Mutations in a minibinder against a Bacteroidota HMA domain-containing protein

A phenylalanine on a helix, beside a strand rich in basic residues, marked the binding site on the target, an HMA domain-containing protein from Bacteroidota. All structures and effects described here were predicted, and none was measured.

Target sequence: MKTTVIETEIFCDHCSECESCDRNIFLRVDQNTKGVRKVKIDAETNTITVTYNSKKTNLEEIEKAIALSGFKANDVEPTEEAYNSLDGCCKK

Starting binder, 78 residues: MSEDEMEELVNRYFDRAEDIIDRPHEPGALEEARELYNEAYRFYKKLKKMKSTKRIKDIRRQLRLLLSPLRRFIRRLA

Co-folded model of the target and the binder:
Amino acid sequence: MKTTVIETEIFCDHCSECESCDRNIFLRVDQNTKGVRKVKIDAETNTITVTYNSKKTNLEEIEKAIALSGFKANDVEPTEEAYNSLDGCCKK
Amino acid sequence: MSEDEMEELVNRYFDRAEDIIDRPHEPGALEEARELYNEAYRFYKKLKKMKSTKRIKDIRRQLRLLLSPLRRFIRRLA
Repeated sequence: MKTTVIETEIFCDHCSECESCDRNIFLRVDQNTKGVRKVKIDAETNTITVTYNSKKTNLEEIEKAIALSGFKANDVEPTEEAYNSLDGCCKK
Repeated sequence: MSEDEMEELVNRYFDRAEDIIDRPHEPGALEEARELYNEAYRFYKKLKKMKSTKRIKDIRRQLRLLLSPLRRFIRRLA
């Protein structure tokens, strides 16, 4: 198992209103990777901490999955379409 | 049950799930997968009834990352 911190940019005025941001990240990780056990999202520090089985996946695949949710993941930028699909509370 | 014990239980669920999914042709794999799913789902439901601290929410979300692929596995074998 590996644990790593992914840098992101999550704009969240109020964490309770940003449940769709978290849901999108979890949804895309579930759909596009295997072997991820834990995803911890911290909008205060703009980090996503992931715990995953390195025999089943890798950081690059996880970064791509997160980017599909509309949030950048380290050097992987989301498409404009993915970003624009986010609810307004998740955007600057 | 403490939140540390809850996380340890969930880690054991992931270990069991990986063992089952890695050996799909093992006799009884479907039955073991169903048993694990039902056990983990009951635990998930218990957590939904609890006061939602940040840590309890995180554990529930972790369980969804277990339950979803396990359910897909069961559907493929059924």

On binder helix 1, F14, D15 and E18 gathered around target R37, while binder D22 paired with target K56. On helix 3, R61 and L65 lay against target F26, and S68 and R72 engaged target D30. Each mutant was compared with its template, the best design up to that point. All mutated positions belonged to the binder.

(1) N11->D/I56->V replaced an asparagine that grazed target R37 and an isoleucine with no lasting target contact. Predicted binding was essentially unchanged, and the template was kept. D11 formed a salt bridge with R37, while binder L65 lost contact with target K38. Another acid probably added little beside an arginine already paired with acids.

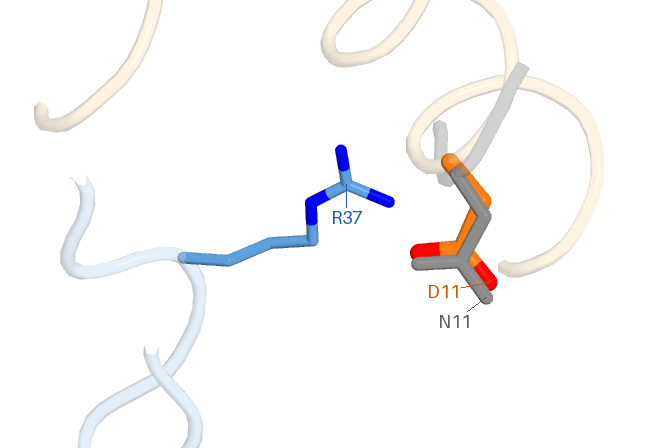
N11->D beside target R37, with the old side chain gray, the new one orange and the target blue. In every panel, a dashed line is a polar contact in that particular model; a bond that most other predictions lack is treated as absent in the text.

(2) In E18->R/P69->R, the glutamate had paired with target R37 and hydrogen-bonded to target N53, and the proline had brushed target D30. Predicted binding was greatly reduced. No reliable complex emerged, possibly because R18 faced like charges.

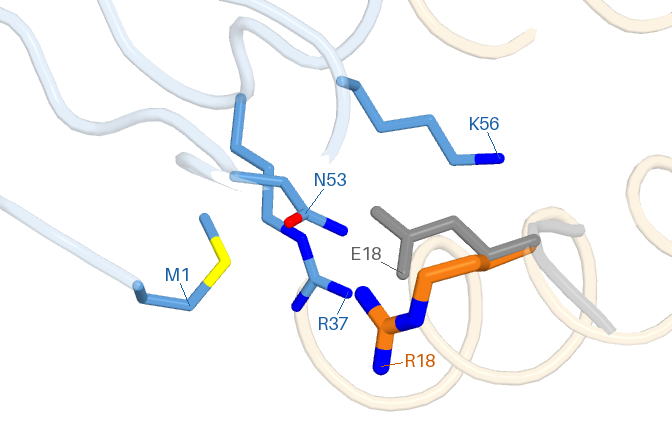
E18->R overlaid on the template's pose, with target R37, N53 and K56.

(3) F14->H/E18->D altered the ring resting on target R37 and shortened the acid contacting target R37 and N53. This improved predicted binding, and the mutant became the template. H14 stayed against R37, and D18 paired with both R37 and target K56, which may have suited this basic patch better. Binder E7, K57 and R64 gained contacts with target K38, D22 and F26, respectively, while binder R72 lost its bridge to target D30. Neither mutation was tested alone.

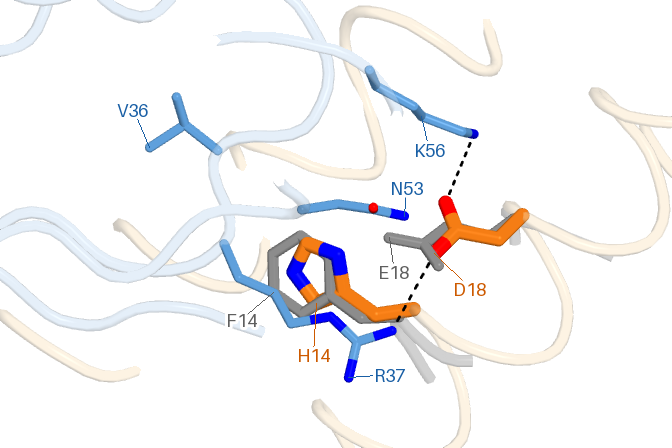
F14->H/E18->D with target V36, R37, N53 and K56.

(4) E7->R/L65->V changed the salt-bridge partner of target K38 and the leucine lying among target F26, D30, V36, R37 and K38. A large reduction in predicted binding followed, with no dependable pose. Charge repulsion or valine's shorter reach could have been responsible.

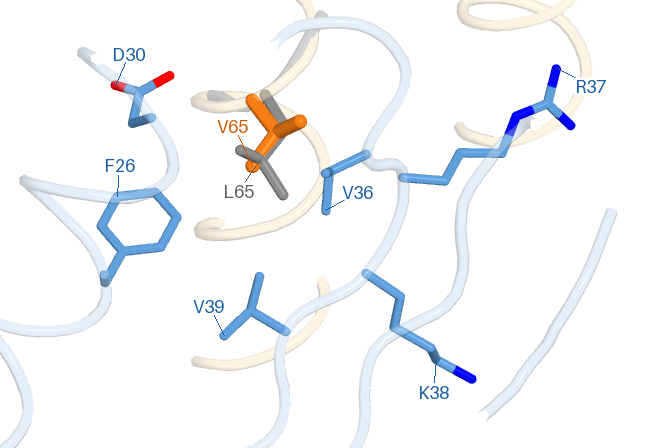
L65->V overlaid on the template's pose, with target F26, D30 and V36.

(5) N11->A/L65->M replaced the same leucine and the asparagine at the fringe of target R37. Predicted binding fell sharply. A11 still grazed R37, but M65 packed against only target D30 and V36. Binder R64 lost target F26 and D30, although R72 regained its bridge. Flexible methionine apparently filled the site less well.

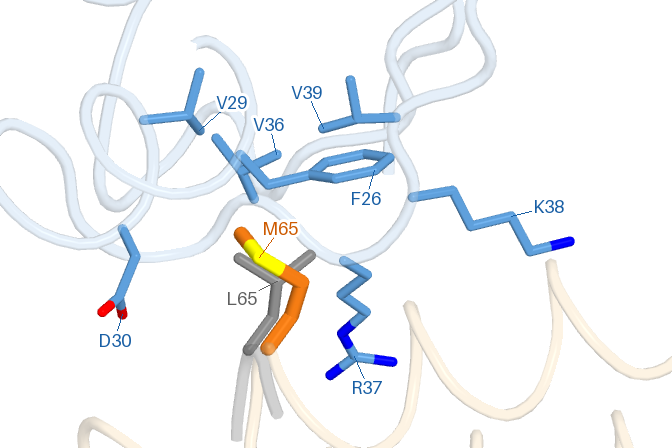
L65->M with target F26, D30, V36 and R37.

(6) K57->N/L65->M combined that methionine with replacement of the lysine paired with target D22. Again, predicted binding was much reduced. N57 made no steady contact, and M65 kept only target V36. The repetition cast suspicion on methionine without isolating it.

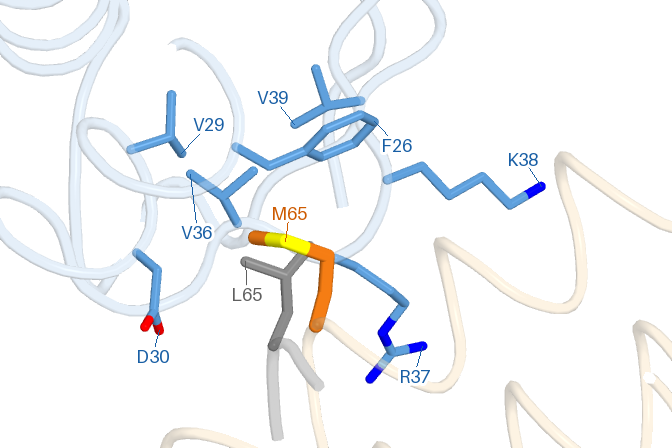
L65->M with target F26, V29, D30 and V36.

(7) In E3->L/D58->E/R61->W/L65->F, E3 had lacked stable contacts and D58 had skimmed target K40. R61 had engaged target D22 and F26, and L65 had sat between the target's helix and strand. Predicted binding improved, and all four mutations were carried forward. L3 stayed uninvolved, E58 rested on K40, and W61 covered target F26, L27 and D30. F65 reached target V29, D30 and V36 through V39, and binder K54 gained a hydrogen bond to the target I41 backbone. The aromatic rings plausibly buried more nonpolar surface, though individual contributions were unresolved.

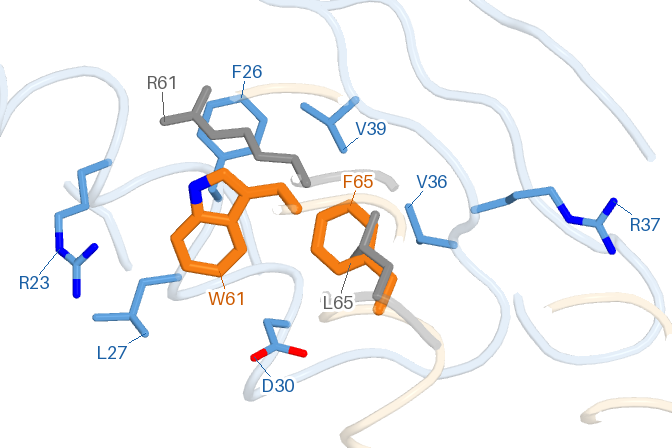
R61->W/L65->F with target F26, L27, D30, V36 and V39.

(8) H14->Y/S68->N exchanged the histidine against target R37 and the serine hydrogen-bonded to target D30. Predicted binding was strongly reduced. N68 kept that bond, and Y14 added hydrogen bonds to the backbone of target G35 and V36, but binder D18 lost R37. These contacts did not readily explain so large a decline.

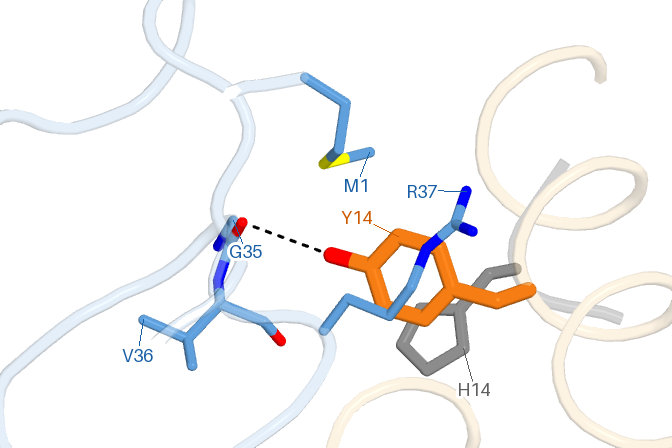
H14->Y with target G35, V36 and R37.

(9) H14->D/K57->H/W61->T/F65->K replaced partners of target R37 and D22, along with both helix 3 rings covering the target's helix and strand. The mutant had far lower predicted binding and could not be placed reliably. Lost aromatic packing and a charge among the target's valines were plausible causes.

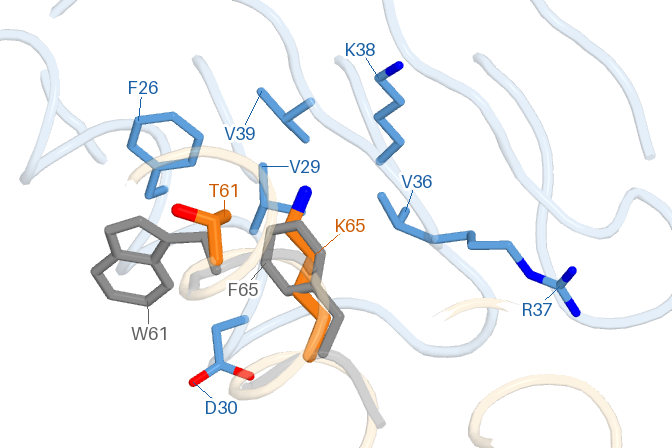
W61->T/F65->K overlaid on the template's pose, with target F26, V29, D30 and V39.

(10) In E7->Q/E58->H/Q62->D/R64->L, E7 and Q62 had contacted target K38, E58 had touched target K40, and R64 had bridged to target D30 near target R23. Predicted binding dropped steeply. Q7 only grazed K38, D62 paired with it, H58 stayed on K40, and L64 met target F26. The binder shifted, however, taking W61 off target L27 and D30 and K54 off target I41, which probably outweighed the new contacts.

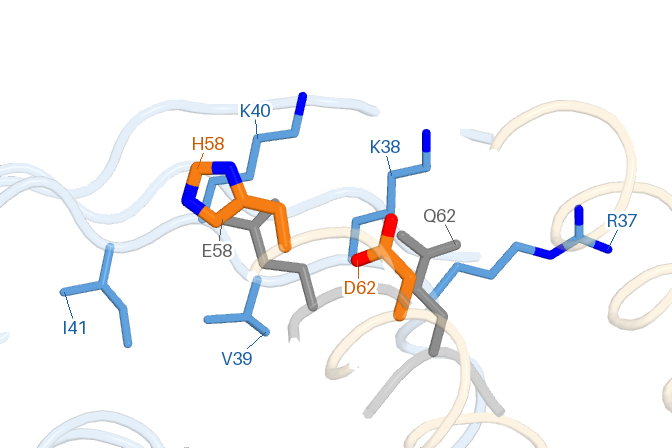
E58->H/Q62->D with target K38, K40 and I41.

(11) E58->F/F65->V altered the glutamate on target K40 and the ring reaching target V29 and V39. The reduction in predicted binding was large, and no convincing pose was found. Valine was presumably too short to substitute for the ring.

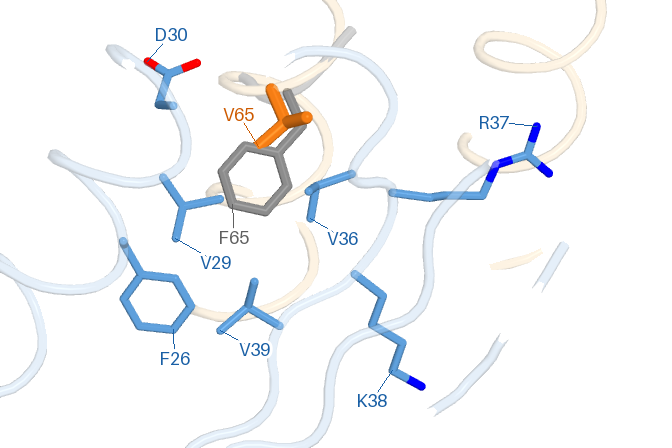
F65->V overlaid on the template's pose, with target V29, V36 and V39.

(12) E58->K/F65->L changed the same two contacts, restoring the original leucine. Predicted binding was far below the template's. K58 approached the like charge of target K38, and L65 retained only target D30. Repulsion and looser packing may both have contributed.

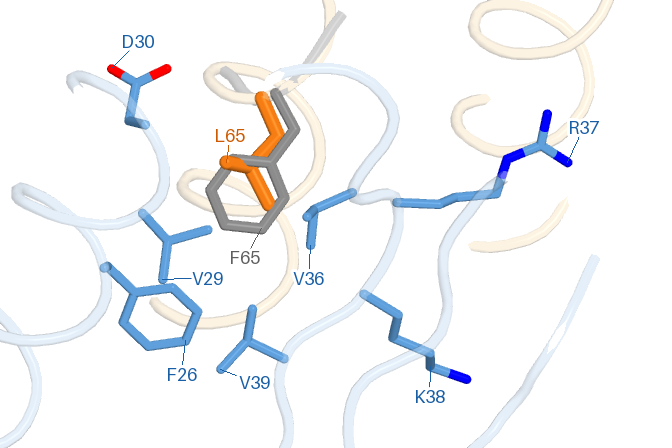
F65->L with target V29, D30, K38 and V39.

(13) Q62->I/F65->S replaced two residues that lay against target K38, the second also touching the target's valines. It greatly reduced predicted binding and left the pose uncertain. Small, polar serine likely left the ring's space unfilled.

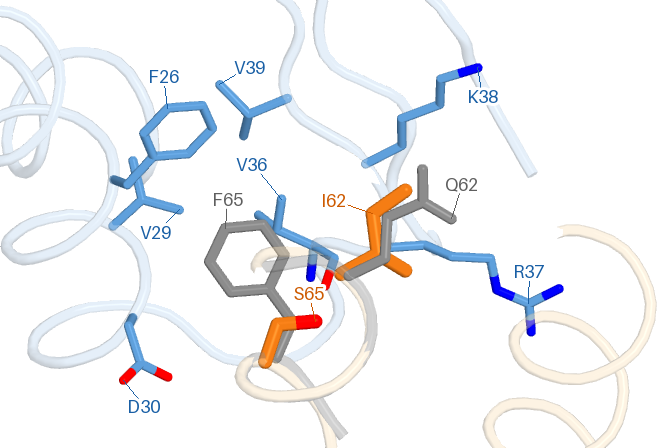
Q62->I/F65->S overlaid on the template's pose, with target V36, K38 and V39.

(14) E7->K/E58->F/W61->F/F65->M changed the acids facing target K38 and K40 and the rings over target F26 and V36. Predicted binding declined severely, without a trustworthy complex. Keeping positions 61 and 65 hydrophobic was apparently insufficient when both acids were also lost.

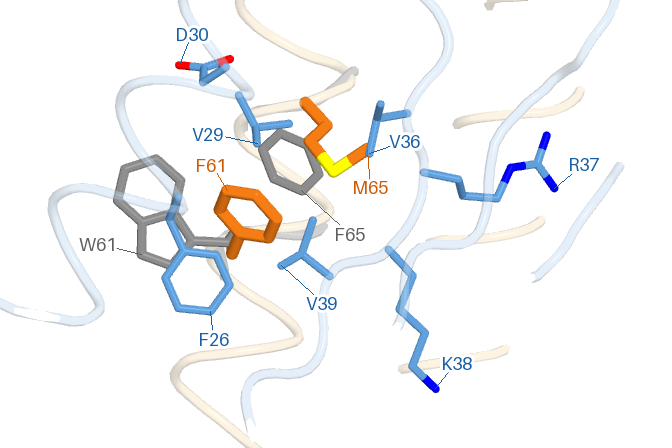
W61->F/F65->M overlaid on the template's pose, with target F26, D30 and V36.

(15) E58->D/R64->L/F65->T/R72->E involved residues that had touched target K40, D30, the valines and, faintly, T33, respectively. The result was much weaker predicted binding. T65 hydrogen-bonded to the target R37 backbone, while the other three made no lasting contact. That bond seemed poor compensation for the lost packing and salt bridge.

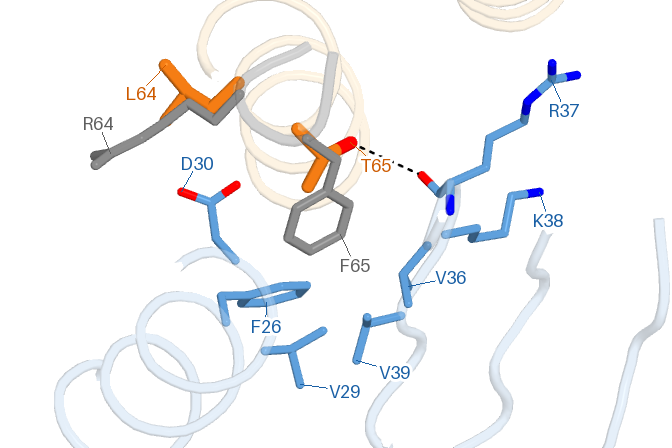
R64->L/F65->T with target F26, D30 and R37.

(16) K54->F/F65->N replaced the lysine bonded to the target I41 backbone and the ring between the target's helix and strand. Predicted binding was heavily reduced. F54 only brushed target D22 and I41, and N65 scarcely reached target D30, V36 and R37, suggesting a loosened interface.

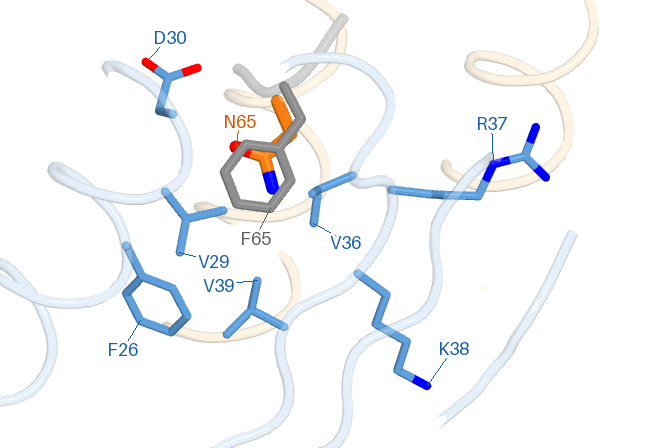
F65->N with target D30, V36 and R37.

(17) In Y44->F/E58->R/W61->R/Q62->R, Y44 on helix 2 had no steady target contact, whereas the others had rested on target K40, the F26 patch and K38. Predicted binding fell a long way, and no pose was well defined. The added arginines may have been repelled by the basic strand.

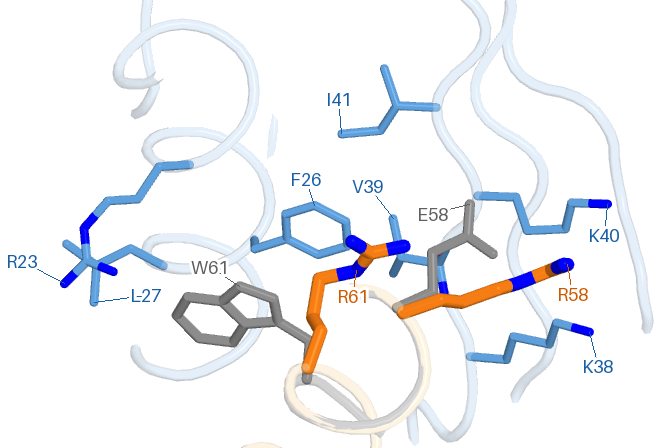
E58->R/W61->R overlaid on the template's pose, with target R23, F26, K38 and K40.

(18) E7->K/K57->H/F65->Y/R72->P changed the partners of target K38 and D22, the ring among the target's valines, and an arginine grazing target T33. Predicted binding was greatly reduced, with no reliable placement. Charge reversal, a buried hydroxyl or a proline-distorted helix could each have contributed.

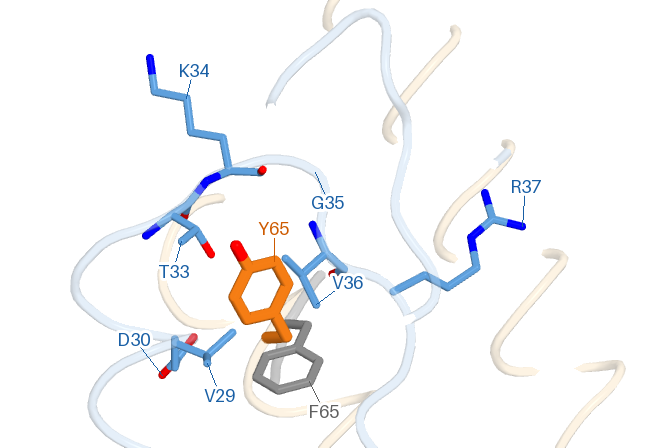
F65->Y overlaid on the template's pose, with target V29, D30, T33 and V36.

Mutant 7 was the best design overall, with predicted binding far above that of the start. It carried E3->L/F14->H/E18->D/D58->E/R61->W/L65->F.

Final sequence: MSLDEMEELVNRYHDRADDIIDRPHEPGALEEARELYNEAYRFYKKLKKMKSTKRIKEIRWQLRFLLSPLRRFIRRLA

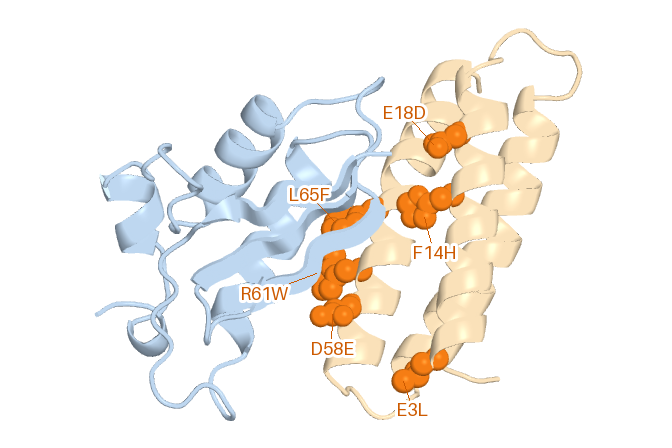
The final complex, with the target pale blue, the binder pale orange and side chains differing from the start as orange spheres.

The predictions favored an aromatic center on binder helix 3, with W61 over target F26 and L27, and F65 among target V29, V36 and V39. Every mutant that replaced either ring fared much worse, although each also carried other mutations. Around this center, they favored complementary polar groups. Binder E7, D15, D18 and D22 paired with target K38, R37 and K56, while binder H14, E58 and Q62 lay against target R37, K40 and K38, respectively. Binder K57 met target D22, binder R64 and S68 held target D30, and binder K54 reached the target backbone at I41.

The predictions argued against positive charges at binder positions 7, 18 and 58, and against small, flexible or polar side chains at 65. New peripheral contacts did not improve predicted binding in mutants that also loosened the packing of the aromatic center.